# Nanobody design against a Stenotrophomonas DUF6984 protein

The target was a DUF6984 domain-containing protein from Stenotrophomonas.

Target sequence: MSDESRLHDHECRRFLDPEEKGLVTVLIDKAGQLNLPTGWLDRVQVIPLDDGGMGSLRFLPLMKRERRMGRQAAEVCFVDDDGVGVIVTLNLDEDDFPFELDVWKTNFQPLVHGLKVP

Starting nanobody, numbered sequentially along the chain: QVQLVESGGSLVQPGGSLRLSCAASGRTSSIDIMGWFRQAPGKEREFVAAIDLSSGNTNYADSAKGRFTLSRDNTKNTVYLQMNSLKPDDTAVYYCAALTGDRKGLRALYFDYWGQGTQVTVSS

Predicted structure:
């Protein structure tokens, strides 16, 4: 069955898990000064993107608003459990709030266990 | 510049199969990844499948895994999407896309060139 409810129009929102929080923290630090509300990392919700199991996430705004992709702010790399490199990029919207976490495994395959803090 | 031309979209019954083709022309040596996206009425354009042209590695959306197969013919710069066990939910315009830049990811915003789209309709 095609699960249309898991596509962009049907949100499966959740909070970040501890590994994701660690990774996002590293990326925020590399990006420099972002004016995020106090406690943003614990309050933000994400929607997993259907990228074939590589772990990309859409960050939801704390208050509903129209958003567009702005710029790439930072990237980091880690090595997956199968020895393959993974590139993770923090993209911001036009207001400089986190918009997407883009995850690219360099052999195009799913992550073995999930995101890691480099 | 790169031009992409899709073909093969059609009306089929549920459970049927279709094969989409995308032929690339122009400065095709610059293409790193070719892929397929689809857009149903009232929905965002969504990822379906992609292939790294140098390695042959493929990646599929969960909605496509086990039913769709992406392959290539590099002698003509053509990729194929074999779609089996089609469902009404697969009804959409299917777009071929090419990634030529250094940007990372399989989000539509990273793909530099797009075809005109080919309509796939699955209905009884």
């Amino acid at each position: 069955m095609s699960d249309e409810s898991r596509l962009h129009d049907h949100e499966c929102r959740r909070f970040l898990d501890p590994e994701e929080k660690g990774l996002v923290t590293v990326l925020i630090d590399k990006a420099g000064q972002l004016n995020l509300p106090t406690g943003w990392l614990d309050r933000v919700q994400v929607i997993p993107l259907d990228d074939g199991g590589m772990g990309s996430l859409r960050f939801l705004p704390l208050m509903k608003r129209e958003r567009r992709m702005g710029r790439q702010a930072a990237e980091v790399c880690f090595v997956d459990d199968d020895g393959v490199g993974v590139i993770v990029t923090l993209n911001l919207d036009e207001d400089d709030f986190p918009f997407e976490l883009d995850v690219w495994k360099t052999n195009f395959q799913p992550l073995v266990h999930g995101l890691k803090v480099p | 510049q790169v031009q992409l031309v899709e073909s093969g979209g059609s009306l089929v019954q549920p459970g049927g199969s279709l094969r989409l083709s995308c032929a690339a022309s122009g400065r095709t040596s610059s293409i790193d990844i070719m892929g397929w996206f689809r857009q149903a009425p009232g929905k965002e354009r969504e990822f379906v499948a992609a292939i790294d042209l140098s390695s042959g590695n493929t990646n599929y959306a969960d909605s496509a895994k086990g039913r769709f197969t992406l392959s290539r013919d590099n002698t003509k710069n053509t990729v194929y999407l074999q779609m089996n066990s089609l469902k009404p939910d697969d009804t959409a315009v299917y777009y071929c896309a090419a990634l030529t830049g250094d940007r990372k990811g399989l989000r539509a915003l990273y793909f530099d060139y797009w075809g005109q789209g080919t309509q796939v309709t699955v209905s009884s």

All complexes described here were modeled, and every binding outcome is a prediction drawn from them rather than a measurement.

## CDR3 near target Glu100 and Asp102

Trial 1 combined Thr58→Phe in the binder's CDR2 with Arg107→Lys in CDR3. The Thr58 backbone had hydrogen-bonded to target Gln109, while Arg107 had packed against target Leu49 and formed a salt bridge with Glu100, close to the like-charged Arg58. The pair was predicted to be tolerated, and the starting design remained the parent sequence. Phe58 kept the backbone bond, and Lys107 bridged to both target Glu100 and Asp102.

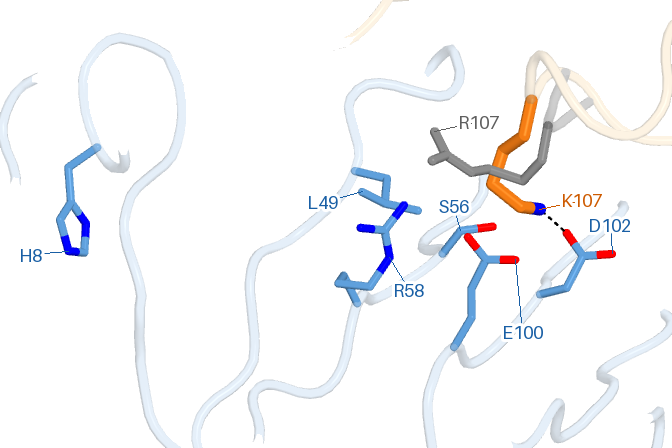
Arg107→Lys near target Leu49, Arg58, Glu100 and Asp102, with the old side chain gray, the new one orange and target residues blue. Here and below, any dashes link polar atoms that lie close in one sampled model; a bond that most other predictions lack is treated as absent in the text.

Trial 2 changed that same arginine alone, Arg107→Asn. The variant was predicted to bind more tightly and became the parent sequence. The asparagine hydrogen-bonded to target Glu100 and Asp102, perhaps satisfying both acids without bringing a positive charge near target Arg58.

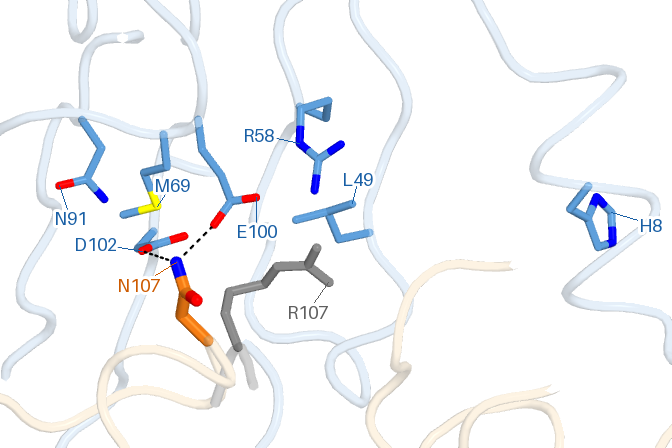
Arg107→Asn with target Arg58, Asn91, Glu100 and Asp102.

Trial 3 paired Lys104→Arg with Asn107→Arg, replacing a lysine that lay against target Trp104 and the asparagine bonded to the two acids. This was a poorer predicted binder and was dropped. Its placement on the target was too uncertain for contacts to explain the result.

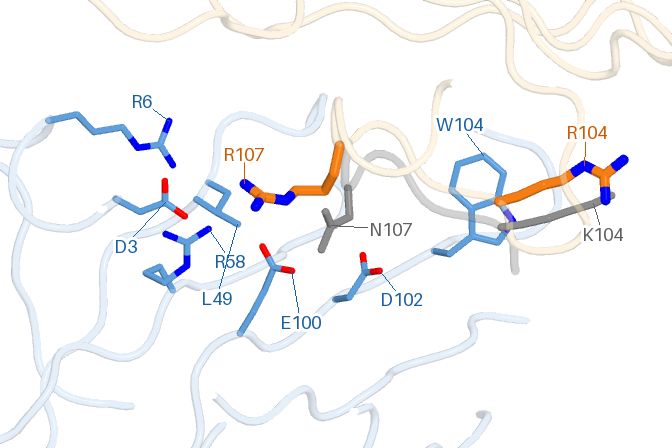
Asn107→Arg and Lys104→Arg with target Arg58, Glu100, Asp102 and Trp104.

Trial 4 made Lys104→Arg and Asn107→Arg again and added Leu109→Tyr, at a leucine that had touched target Met69. The design was far superior by the score, and all three substitutions entered the parent sequence. Arg104 rested on target Trp104, and Arg107 regained its salt bridge. Tyr109 packed against target Met69 and Glu100 and hydrogen-bonded to Asn91 and Glu100. As the only difference from trial 3, the tyrosine accounted for the turnaround, probably by combining a broad ring with a hydroxyl that reached polar partners.

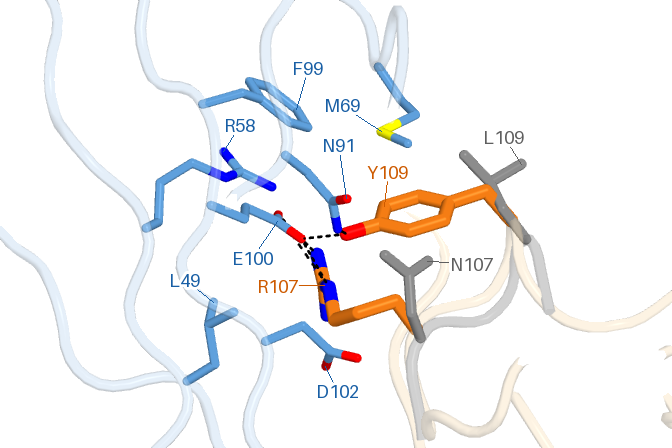
Asn107→Arg and Leu109→Tyr with target Leu49, Met69, Asn91 and Glu100.

## CDR3 around target Trp104

Trial 5 tested Arg104→Met, where the arginine had packed on target Trp104. The substitution was predicted to be tolerated, leaving the parent sequence unchanged. Methionine lay on the same ring, suggesting that this contact depended more on packing than on charge.

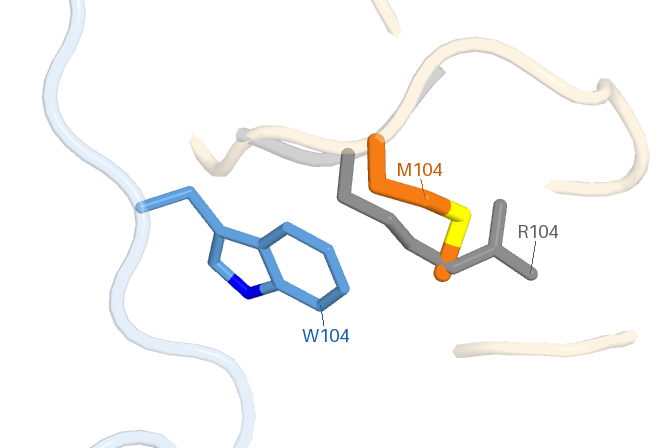
Arg104→Met beside target Trp104.

Trial 6 combined Ala50→Gly in CDR2 with Arg103→Thr and Arg104→Ile. These residues had respectively touched target Phe108, hydrogen-bonded to Gln72 and packed on Trp104. The variant was predicted to bind more weakly and was set aside. Ile104 kept its contact, but Gly50 and Thr103 only grazed their partners, so shortening those side chains may have been the cost.

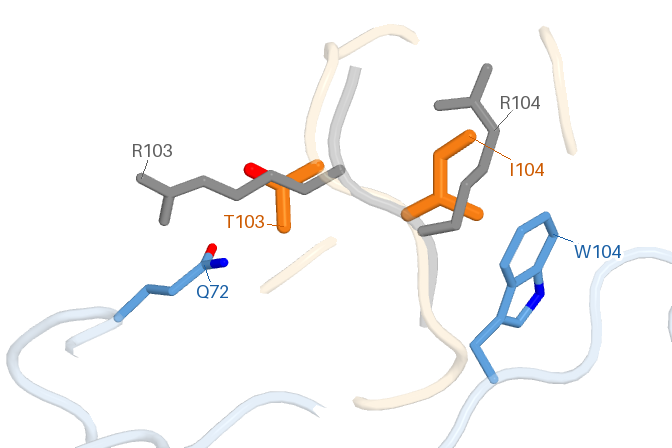
Arg104→Ile and Arg103→Thr with target Gln72 and Trp104.

Trial 7 revisited the arginines on target Gln72 and Trp104 with Arg103→His and Arg104→Lys. The result was about level by the score, and the parent sequence stayed. Lys104 packed on the tryptophan, while His103 hardly reached Gln72. That hydrogen bond therefore seemed dispensable, and its loss was unlikely to explain trial 6 alone.

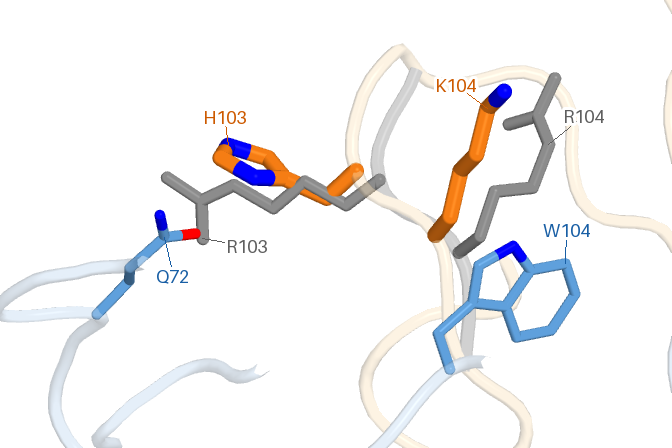
Arg104→Lys and Arg103→His with target Gln72 and Trp104.

## CDR2 and CDR3 across the interface

Trial 8 introduced Asn57→Ile and Tyr109→Phe. Asn57 had bonded to the backbone of target Asn107 and touched Phe108, and Tyr109 had bonded to target Asn91 and Glu100. Together the substitutions were predicted to be severely damaging, and neither was kept. No reliable binding geometry emerged. Both removed hydrogen-bonding groups, a plausible cause, though their effects could not be separated.

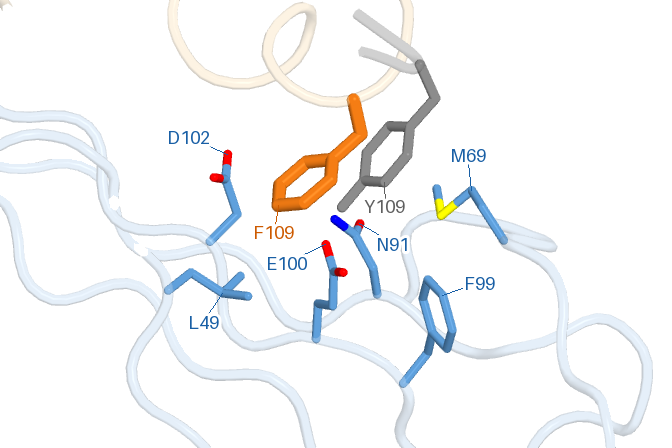
Tyr109→Phe near target Met69, Asn91 and Glu100, with the variant laid onto the earlier design's pose.

Trial 9 made Ala50→Ile, Asn59→Trp and Gly105→Glu. Ala50 and Asn59 had packed on target Phe108, with Asn59 also bonding to the backbones of target Asp51 and Phe108. Gly105 had just brushed target Asp102 and Trp104. This much poorer predicted binder was discarded. The nanobody docked differently, with Ile50 on target Met63, Trp59 against target Asn35, Leu36, Pro37 and Phe97, and Glu105 lacking a steady partner. Extra bulk around Phe108, or an acid near Asp102, may have disfavored the original arrangement.

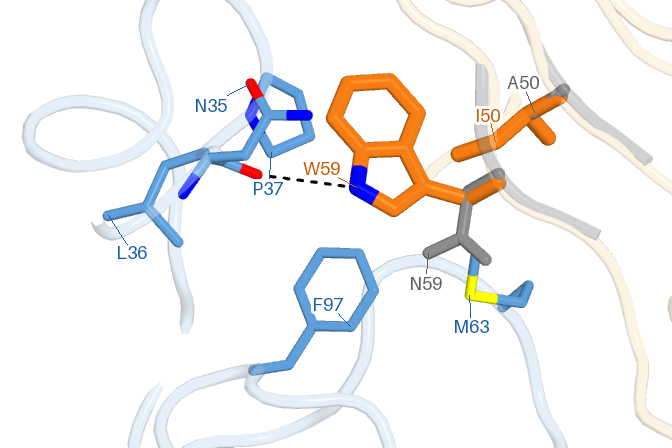
Asn59→Trp and Ala50→Ile with target Asn35, Leu36, Pro37, Met63 and Phe97, with the old binder laid onto the new pose.

Trial 10 combined Asp52→Asn, Thr58→Val and Arg107→Lys. Asp52 had packed on target Phe108, Thr58 had skimmed target Phe108 and Gln109, and Arg107 had engaged target Leu49 and Glu100. Binding was predicted to be far weaker, so the parent sequence stood. All three replacements kept essentially the same contacts, which left the drop unexplained.

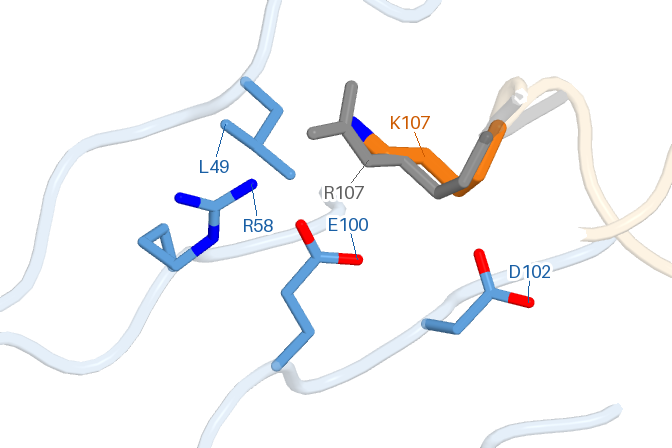
Arg107→Lys with target Leu49, Arg58, Glu100 and Asp102.

Trial 11 tested Tyr109→Glu alone, replacing the residue that spanned target Met69, Asn91 and Glu100. It was far inferior by the score and was not retained. Glu109 touched only Met69, and the salt bridge from binder Glu44 to target Arg58 also disappeared. The loss of the ring and its hydrogen bonds, along with a negative charge near target Glu100, was the likely cause.

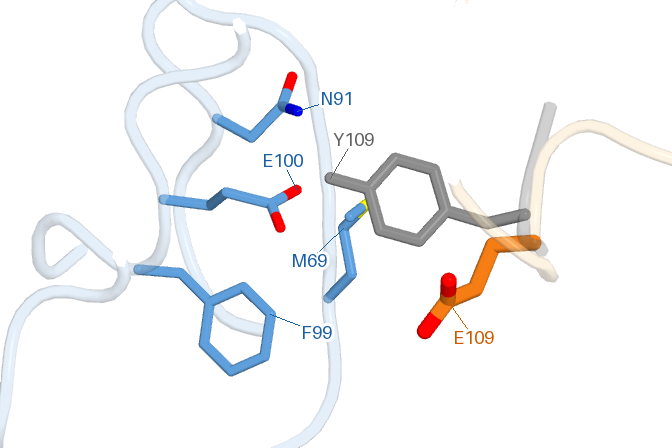
Tyr109→Glu with target Met69, Asn91 and Glu100.

## The CDR loops around target Trp104 and Phe108

Trial 12 paired Met34→Ile in CDR1 with Gly105→Phe. Met34 had no consistent target contact, and Gly105 sat at the fringe of target Asp102 and Trp104. The pair was predicted to be advantageous and was carried forward. Phe105 packed across target Ile87, Thr89, Asp102, Val103 and Trp104, while binder Arg103 gained a salt bridge to target Glu75 and Arg104 reached target Phe108. Ile34 stayed off the interface. The ring probably helped by covering strand surface that glycine had left open, although it was not tested alone.

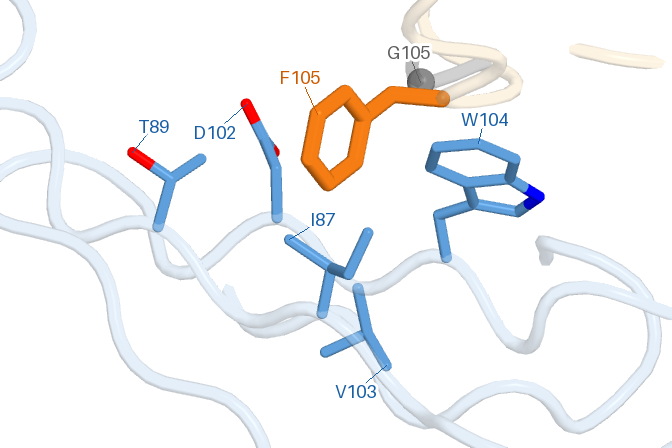
Gly105→Phe with target Ile87, Thr89, Asp102, Val103 and Trp104.

Trial 13 made Ile33→Val, Arg103→Lys and Arg104→Phe. Ile33 had touched target Phe108, Arg103 had paired with target Glu75, and Arg104 had lain against target Trp104 and Phe108. The variant was a better predicted binder and became the parent sequence. Val33 kept its contact, and Lys103 kept the salt bridge while adding packing on Glu75 and Trp104. Phe104 met both target rings. Aromatic packing and a closer-fitting lysine may both have contributed, but no single substitution could be credited.

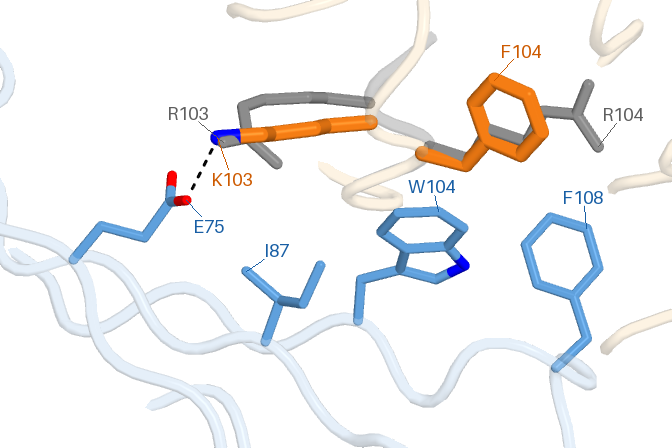
Arg103→Lys and Arg104→Phe with target Glu75, Ile87, Trp104 and Phe108.

Trial 14 combined Thr58→Met, Phe105→Leu and Tyr109→Gly. Thr58 had been marginal to the interface, Phe105 had covered the target strands, and Tyr109, in this parent sequence, had packed only on target Met69. The set was predicted to be highly damaging and was dropped. Met58 remained marginal, Leu105 fell short of target Ile87 and Thr89, and Gly109 made no lasting contact. Reduced packing at the two CDR3 positions was the likeliest explanation.

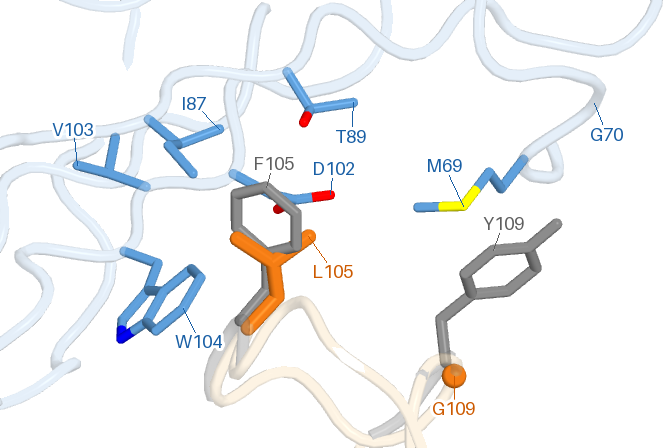
Phe105→Leu and Tyr109→Gly with target Met69, Ile87, Thr89 and Trp104.

Trial 15 tested Asp52→Thr, at an aspartate resting on target Phe108. The substitution was predicted to be tolerated but was not adopted. Thr52 scarcely reached the ring, and binder Val33 lost it too, while Tyr109 recovered its bonds to target Asn91 and Glu100. These shifts may have offset each other.

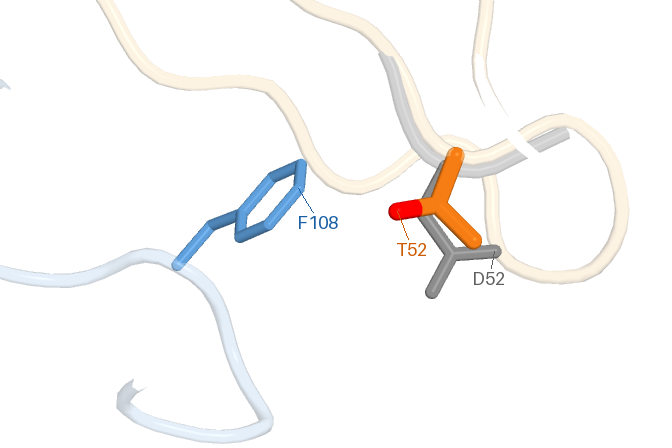
Asp52→Thr beside target Phe108.

## The interface as a whole

The best design came from trial 13. It differed from the start by Ile33→Val, Met34→Ile, Arg103→Lys, Lys104→Phe, Gly105→Phe and Leu109→Tyr, and was predicted to bind far more tightly, with a confidently modeled interface.

Final sequence: QVQLVESGGSLVQPGGSLRLSCAASGRTSSIDVIGWFRQAPGKEREFVAAIDLSSGNTNYADSAKGRFTLSRDNTKNTVYLQMNSLKPDDTAVYYCAALTGDKFFLRAYYFDYWGQGTQVTVSS

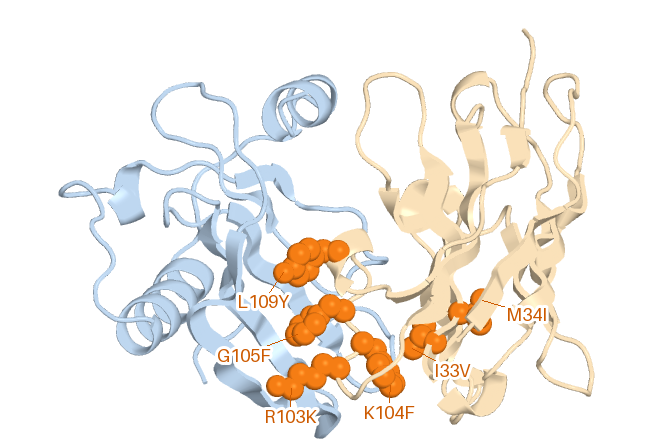
The final complex, with the target pale blue, the binder pale orange and side chains that differ from the start as orange spheres.

The predictions favored aromatic side chains in CDR3. Tyrosine at binder position 109, against target Met69, had the clearest support, although its hydrogen bonds came and went between models. Phenylalanine at 105 covered the strand surface around target Ile87 and Trp104. Position 104 accepted several side chains, with phenylalanine in the best design.

Favored polar contacts included lysine at binder position 103 facing target Glu75 and a hydrogen-bond donor at 107 facing target Glu100. Arginine served there alongside Tyr109, whereas asparagine did better alongside Leu109. Binder Leu106, on target Met54 and Phe108, and Tyr110, bonded to target Asn91 and Asp102, persisted from the start but were never varied.

Around target Phe108, the predictions favored keeping binder Ala50, Asn57 and Asn59, though these were only changed in combinations. They argued most directly against glutamate at binder position 109, and more tentatively against crowding CDR2 or shrinking the rings at 105 and 109.